Changing a nanobody against a Sphingomonas toxin

The target was a toxin from Sphingomonas, possibly a single domain of it: MRLELSREAQADLDDIRDYSVAQFGVPRAIAYLDAVEQAFRRVLDFPEIGAVRPELAGVRSLGCQQHRLFYTVDGETIRIVRILHKAMDVEQWL

The starting nanobody, numbered sequentially rather than by an antibody scheme, was: QVQLVESGGGLVQAEGSLRLSCLVSGDFPGAWLLGWYRQAPGKQREFVARIWKYGVTNYADSVRGRFTISKDNSKKTLYLQMGSLQPEDTAVYYCRLESIRSYWGQGTQVTVSS

Backbone model:
């Protein structure tokens, strides 16, 4: 399995870093980003670990701290589509 | 002060190989992501490859299978092994580090002749 990130997921990571640094300080922000990397590894190891999202064709989601990873599986490729805060309306933001 | 210094660029014939290095110096706590980007003349800077703190990697489609990103934490060095080089790979290659903000190197020129 190989990992790809959408442009939007890249921007989501930048936003998570900036918000986390501002709200929780550097050590906790880095720990948060470390947890995001571990979530990527879990999906790579177990592509079906995320809950199927019937309203989003082909998309699965996996919780990570206060965010959800939204991803697709296409052959050998895991594509991270978005990384959204759990409070966000997925239909509006996807 | 955080500094990123790329090296290993140069002129190579098509189908050749190069290995780029990026030496990271200075104090940058909590680096969680390192990567390579490139910019060809007249084009926007584009993503090439990245590696997370614990070894997760991903690549642009255009380089997948030809390039390999790696790092040596003890030497504070990021690498890009480039194989099967083509003229379209000609660009200035930049090292990038993510910590509390993004840091960029000065770049190293890679030129692939046909």

Every structure and binding outcome here was computed, and none was measured in an experiment.

Trial 1 swapped in W32H and V56K, which was predicted to leave the nanobody a much weaker binder. Its Trp32, in CDR1, had rested on target Arg17 and Leu33, and its Val56, in CDR2, on target Glu37 and Arg41. The variant could not be placed reliably. A smaller ring or a positive charge near target Arg41 could have been responsible. The starting sequence remained the working design.

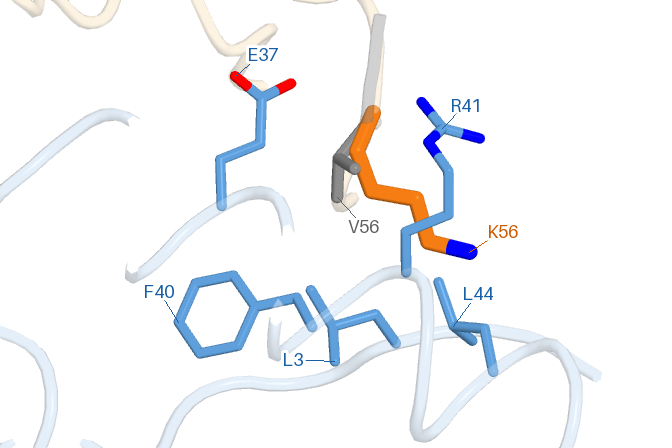
V56K laid onto the earlier pose, with the old side chain gray, the new one orange, and target Leu3, Glu37, Phe40, Arg41 and Leu44 blue. In every panel, a dashed line is a polar contact in that particular model; the discussion ignores those that don't recur across predictions.

In trial 2, Y54I made the binder stick far less tightly in the prediction. Tyr54 in CDR2 had lain against target Asp34 and Glu37, with backbone hydrogen bonds to Glu37 and Arg41. Isoleucine gave no dependable binding arrangement, perhaps because a branched side chain could not cover this helix surface as a flat ring did. Tyrosine stayed.

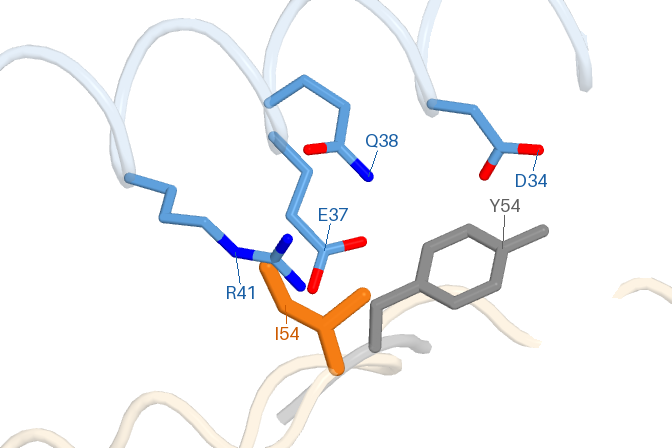
Y54I beside target Asp34, Glu37, Gln38 and Arg41.

Trial 3, Y59F with S99T, seemed to hurt predicted binding and was dropped. Phe59 in CDR2 just grazed target Leu3, where tyrosine had no steady contact, and Thr99 in CDR3 brushed target Arg17 as serine had. Binder Trp32 lost its packing against that arginine, but the changed residues' own contacts explained little.

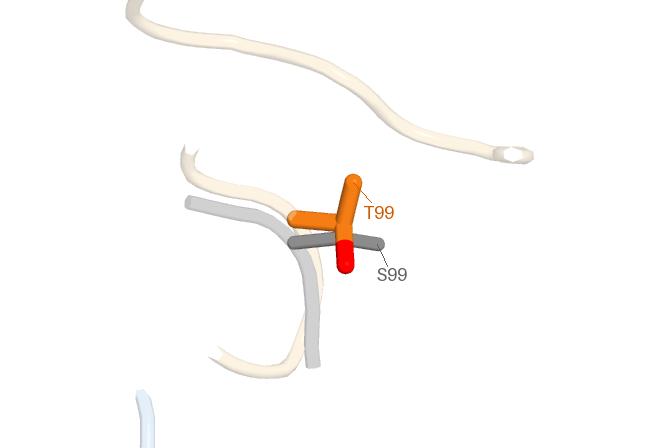
S99T, with no target residue near enough to draw.

After K53H and S102E in trial 4, the binder was expected to bind much more loosely. Lys53 in CDR2 had formed a salt bridge with target Asp34, while Ser102 in CDR3 had lightly touched target Arg17. No convincing complex emerged. Histidine, mostly uncharged at neutral pH, would probably forfeit the bridge, though the glutamate may also have mattered. Neither change was kept.

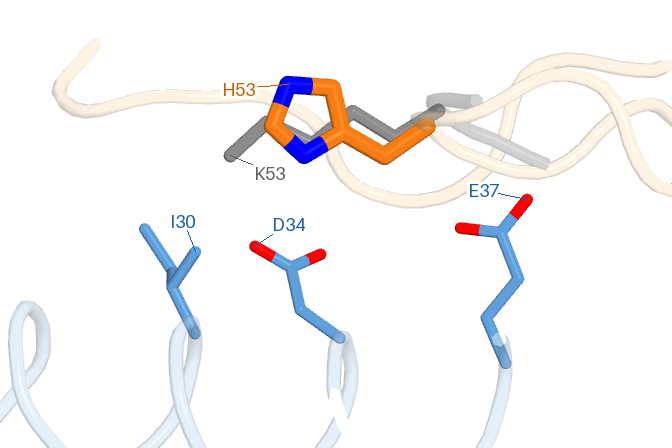
K53H beside target Ile30, Asp34 and Glu37.

Trial 5 swapped in G30D and G55K, leaving a weaker predicted binder. Asp30 in CDR1 settled against target Ile30, which glycine had hardly reached, and Lys55 in CDR2 kept the backbone hydrogen bond to target Glu37. These contacts did not explain the decline, although the CDR2 turn may have needed glycine's flexibility. The pair was discarded.

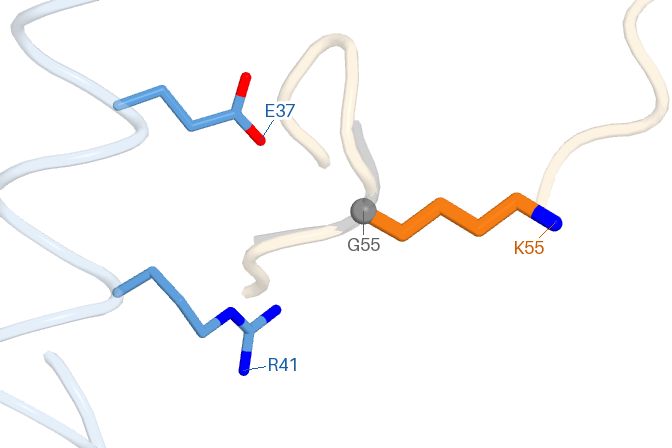
G55K beside target Glu37 and Arg41.

In trial 6, W32Y and W52F made the modelled binder stick more tightly. Its Tyr32 still covered target Arg17 and Leu33 and added a hydrogen bond to Arg17. Phe52 in CDR2 retained target Leu5, Glu37 and Phe40 and also reached Leu13, while binder Arg50 gained contact with target Leu5. The smaller rings apparently fitted better, though neither could be credited alone. Both entered the working design.

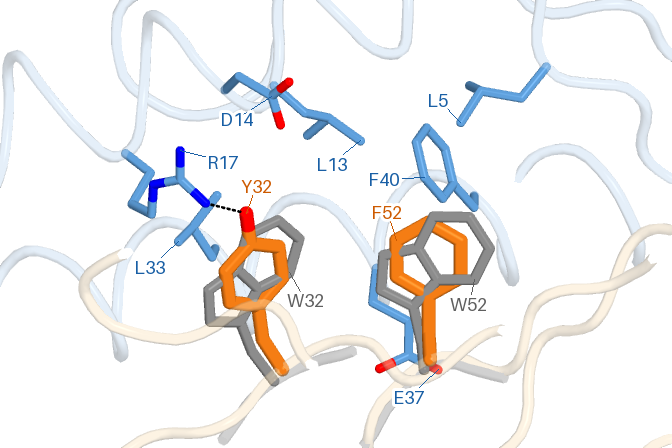
W52F and W32Y among target Leu5, Leu13, Arg17, Leu33, Glu37 and Phe40.

Trial 7, V56H, seemed to hurt computed binding badly. The binder's valine had nestled against target Glu37 and Arg41, and with histidine no trustworthy placement was found. Together with the lysine in trial 1, this suggested that the site suited a compact nonpolar side chain better than a larger polar one. Valine was retained.

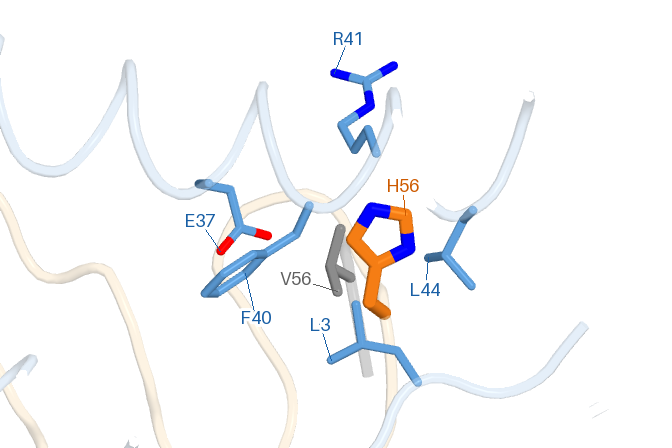
V56H beside target Leu3, Glu37, Phe40, Arg41 and Leu44.

After G30D and S99Y in trial 8, the binder was predicted to bind tighter. Its Ser99 had only skimmed target Arg17, whereas Tyr99 lay on target Val26 and Ile30. Binder Asp30 again met target Ile30. Covering that hydrophobic patch with a ring was a plausible source of the gain, but the changes were not tested separately. Both were carried forward.

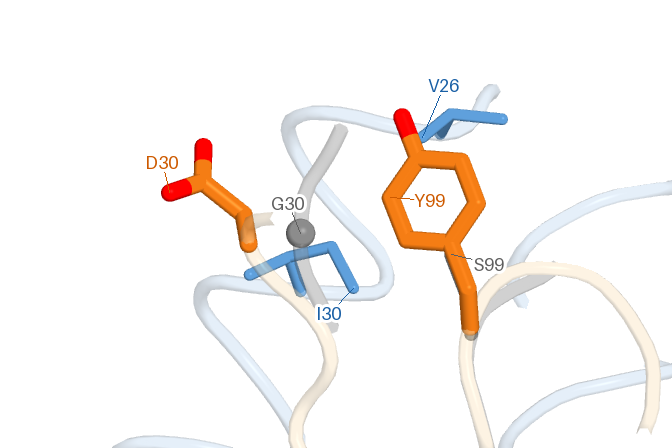
S99Y and G30D beside target Val26 and Ile30.

Trial 9 swapped in N58D, leaving a much stronger predicted binder. Asn58 in CDR2 had hydrogen-bonded to the backbone of target Leu3. Aspartate stayed against target Leu3 and Glu4 but bonded to the backbone of Leu5 instead. A carboxylate is a good acceptor for a backbone NH, which may have anchored the loop better on this strand. Binder Tyr54 also regained a backbone hydrogen bond to target Arg41, and binder Val56 reached target Leu44, although binder Asp30 now sat near the like-charged target Asp34. This became the working design.

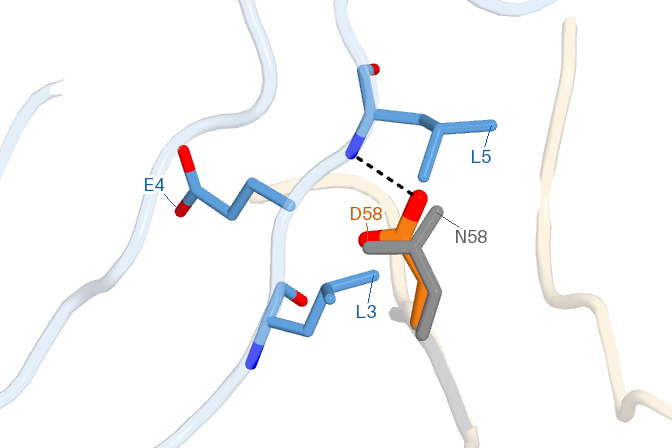
N58D beside target Leu3, Glu4 and Leu5.

In trial 10, Y54W and Y99F made the binder stick less tightly in the model. Its Trp54 kept the backbone hydrogen bonds but traded packing on target Asp34 for a hydrogen bond. Binder Phe99 covered target Val26 and Ile30 as tyrosine had, while binder Tyr32 lost touch with Ile30. Poorer packing may have outweighed the new bond. Both tyrosines stayed.

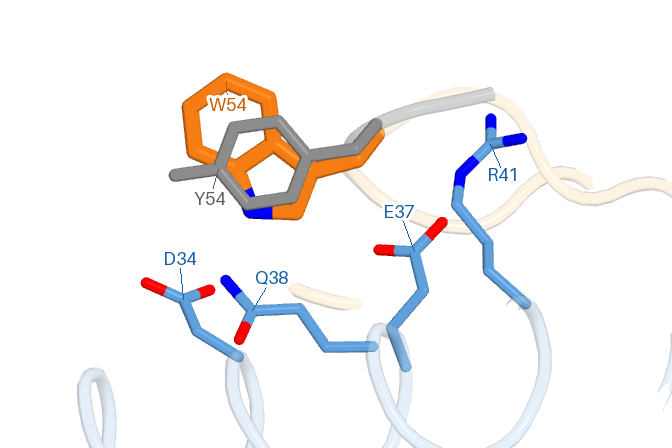
Y54W beside target Asp34, Glu37, Gln38 and Arg41.

Trial 11, D30W, seemed to hurt predicted binding. It removed the binder's negative charge near target Asp34, but tryptophan found no lasting partner. Binder Tyr32 also came away from target Ile30, and binder Val56 from target Leu44. Any relief from repulsion apparently failed to cover those losses, and aspartate remained.

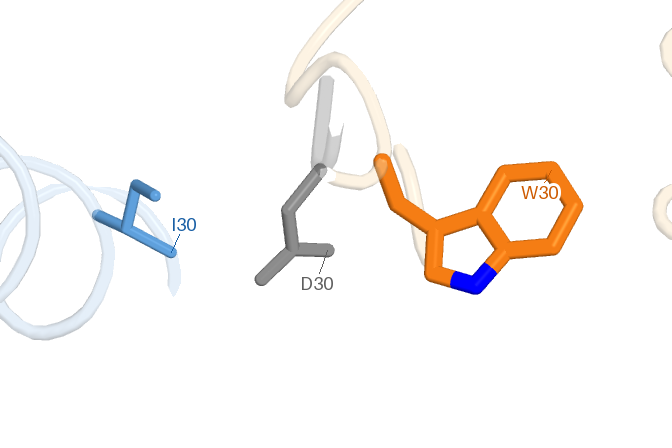
D30W beside target Ile30.

After S102L in trial 12, the binder was expected to bind far more loosely. In the working design, its Ser102 by now hydrogen-bonded to target Arg17. Leucine had no hydroxyl to offer and made no stable contact, and binder Tyr32 slipped off target Ile30. A small polar partner for the arginine therefore looked valuable. Serine was kept.

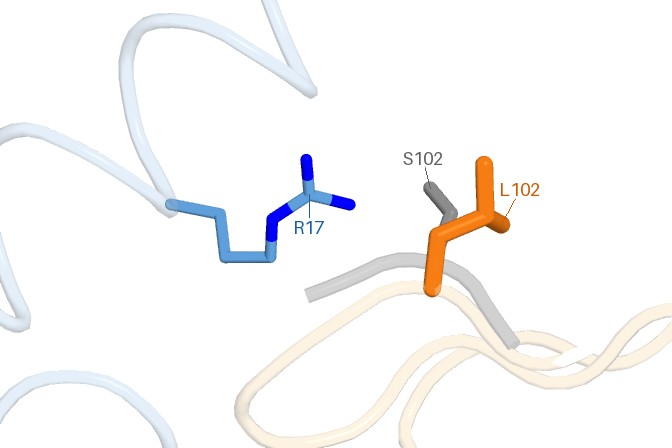
S102L beside target Arg17.

Trial 13 swapped in D58F and E98H, leaving a much weaker binder by prediction. Its Phe58 spread over target Leu3, Glu4, Leu5 and Phe40 but lost the hydrogen bond to the Leu5 backbone. In CDR3, His98 gave up glutamate's salt bridge with target Arg17, while also removing a like charge near target Asp14. Broader packing apparently could not replace the polar bonds, though each change's share was unknown. Neither was adopted.

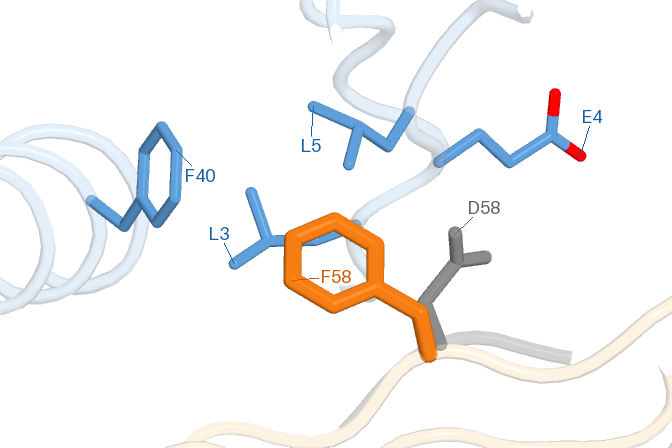
D58F beside target Leu3, Glu4, Leu5 and Phe40.

In trial 14, R50S made the modelled binder stick much less tightly. Arg50 in CDR2 had leaned on target Leu5 and hydrogen-bonded to target Gln10, and serine was presumably too short for either. Binder Tyr32 also lost target Ile30, and binder Tyr54 its backbone bond to target Arg41. Arginine stayed.

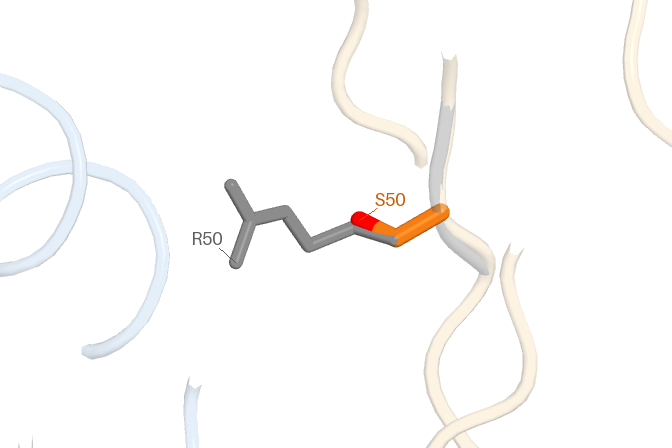
R50S, with the old binder laid onto the new pose and no target residue near enough to draw.

Trial 15, L33D, seemed to hurt computed binding severely and was set aside. The binder's Leu33, in CDR1, had only brushed target Gln10, yet the variant had no reliable bound position. So faint a contact did not account for this. The leucine may have supported the binder's own loop in a way a charged residue could not.

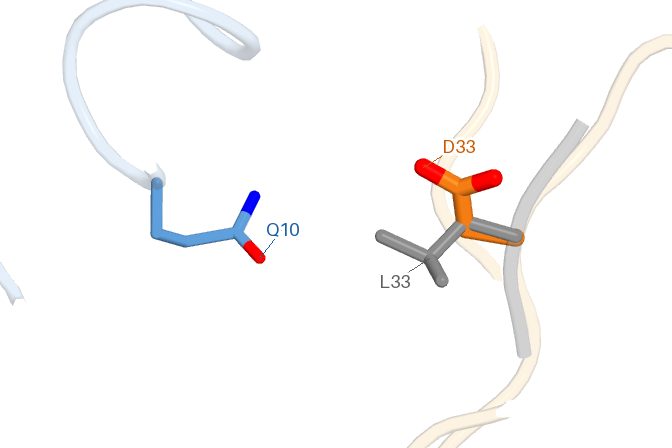
L33D laid onto the earlier pose, beside target Gln10.

After Y32A and Y99R in trial 16, the binder was predicted to bind much more loosely. Its Ala32 still met target Leu33 but lost the hydrogen bond to Arg17 and the packing on Arg17 and Ile30. Binder Arg99 merely grazed target Arg17 and Ile30, leaving Val26 behind. Stripping both rings from this largely hydrophobic surface probably caused the drop. The working design was unchanged.

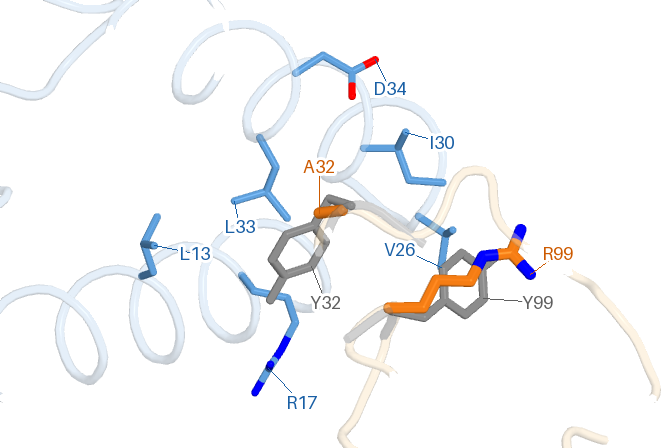
Y32A and Y99R among target Leu13, Arg17, Val26, Ile30, Leu33 and Asp34.

Trial 17 swapped in Y32F and L33A, leaving a weaker predicted binder. Its Phe32 held on to target Leu33 but no longer engaged Arg17 or Ile30, and its Ala33 lost the faint contact with target Gln10. This hinted that the tyrosine hydroxyl helped position the ring, although the alanine could have contributed. Both changes were dropped.

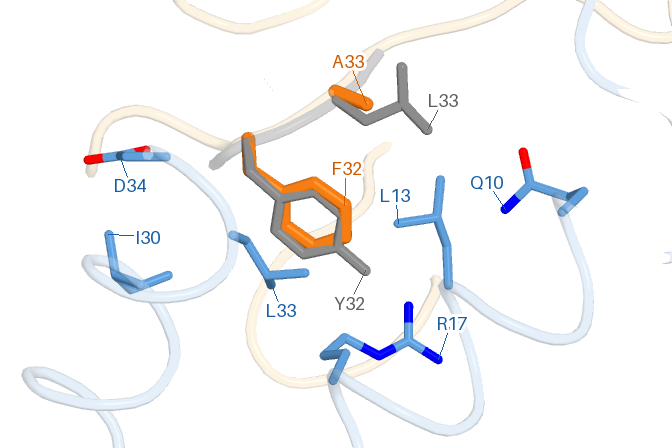
Y32F and L33A among target Gln10, Leu13, Arg17, Ile30, Leu33 and Asp34.

In trial 18, Y32W and F52W made the binder stick less tightly in the prediction. Its Trp32 reached target Leu13 but lost Ile30 and the hydrogen bond to Arg17. Its Trp52 exchanged target Leu13 for Leu3 and Leu5, while binder Asp58 lost contact with target Leu3. Undoing trial 6 thus pointed again to the smaller pair of rings, which stayed.

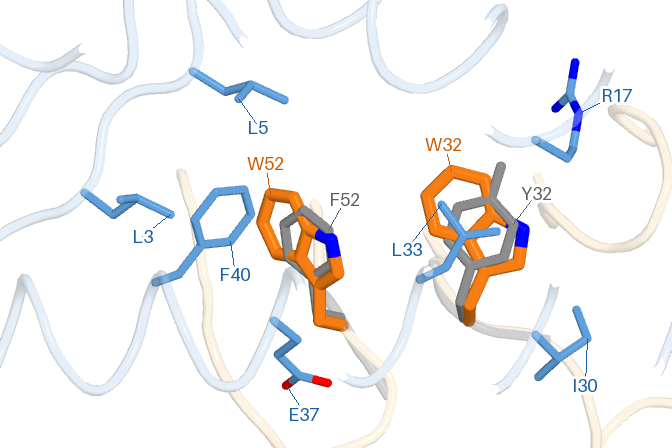
Y32W and F52W among target Leu3, Leu5, Arg17, Ile30, Leu33, Glu37 and Phe40.

The best design overall came from trial 9 and carried G30D, W32Y, W52F, N58D and S99Y. Its interface was modelled with confidence, and it was predicted to bind far better than the starting nanobody.

Its sequence was: QVQLVESGGGLVQAEGSLRLSCLVSGDFPDAYLLGWYRQAPGKQREFVARIFKYGVTDYADSVRGRFTISKDNSKKTLYLQMGSLQPEDTAVYYCRLEYIRSYWGQGTQVTVSS

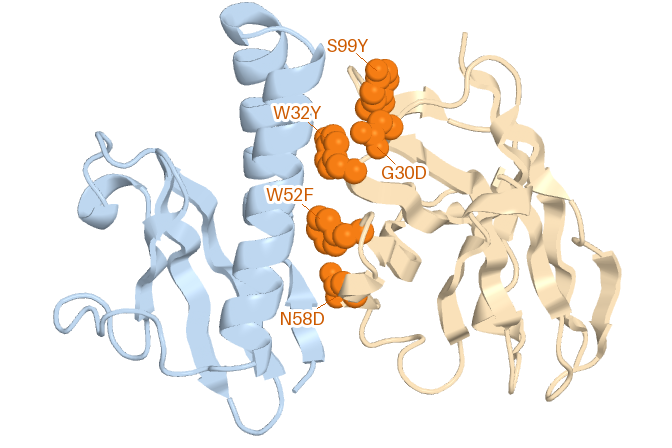
The whole final complex, with the target pale blue, the binder pale orange and the side chains that differ from the start as orange spheres.

The predictions favored a binder whose CDR2 spanned the target's N-terminal strand and the helix running through Asp34 to Leu44. The clearest single gain was aspartate at binder position 58, bonded to the backbone of target Leu5. Around it, they favored a long Arg50 reaching target Gln10, Phe52 against target Leu13 and Phe40, and a compact Val56. Binder Lys53, Tyr54 and Gly55 supplied a positive charge for target Asp34, a flat ring and backbone bonds to target Glu37.

On the other side, the predictions favored polar partners for target Arg17, namely binder Tyr32, Glu98 and Ser102, and a ring at binder position 99 over target Val26 and Ile30. The preferences at binder positions 32, 52, 53, 55, 98 and 99 rested on paired changes and were less certain. The predictions argued against trading hydrogen bonds or salt bridges for hydrophobic bulk, shortening binder Arg50, putting a larger polar residue at binder position 56 or aspartate at 33, and introducing tryptophan where smaller residues already fitted.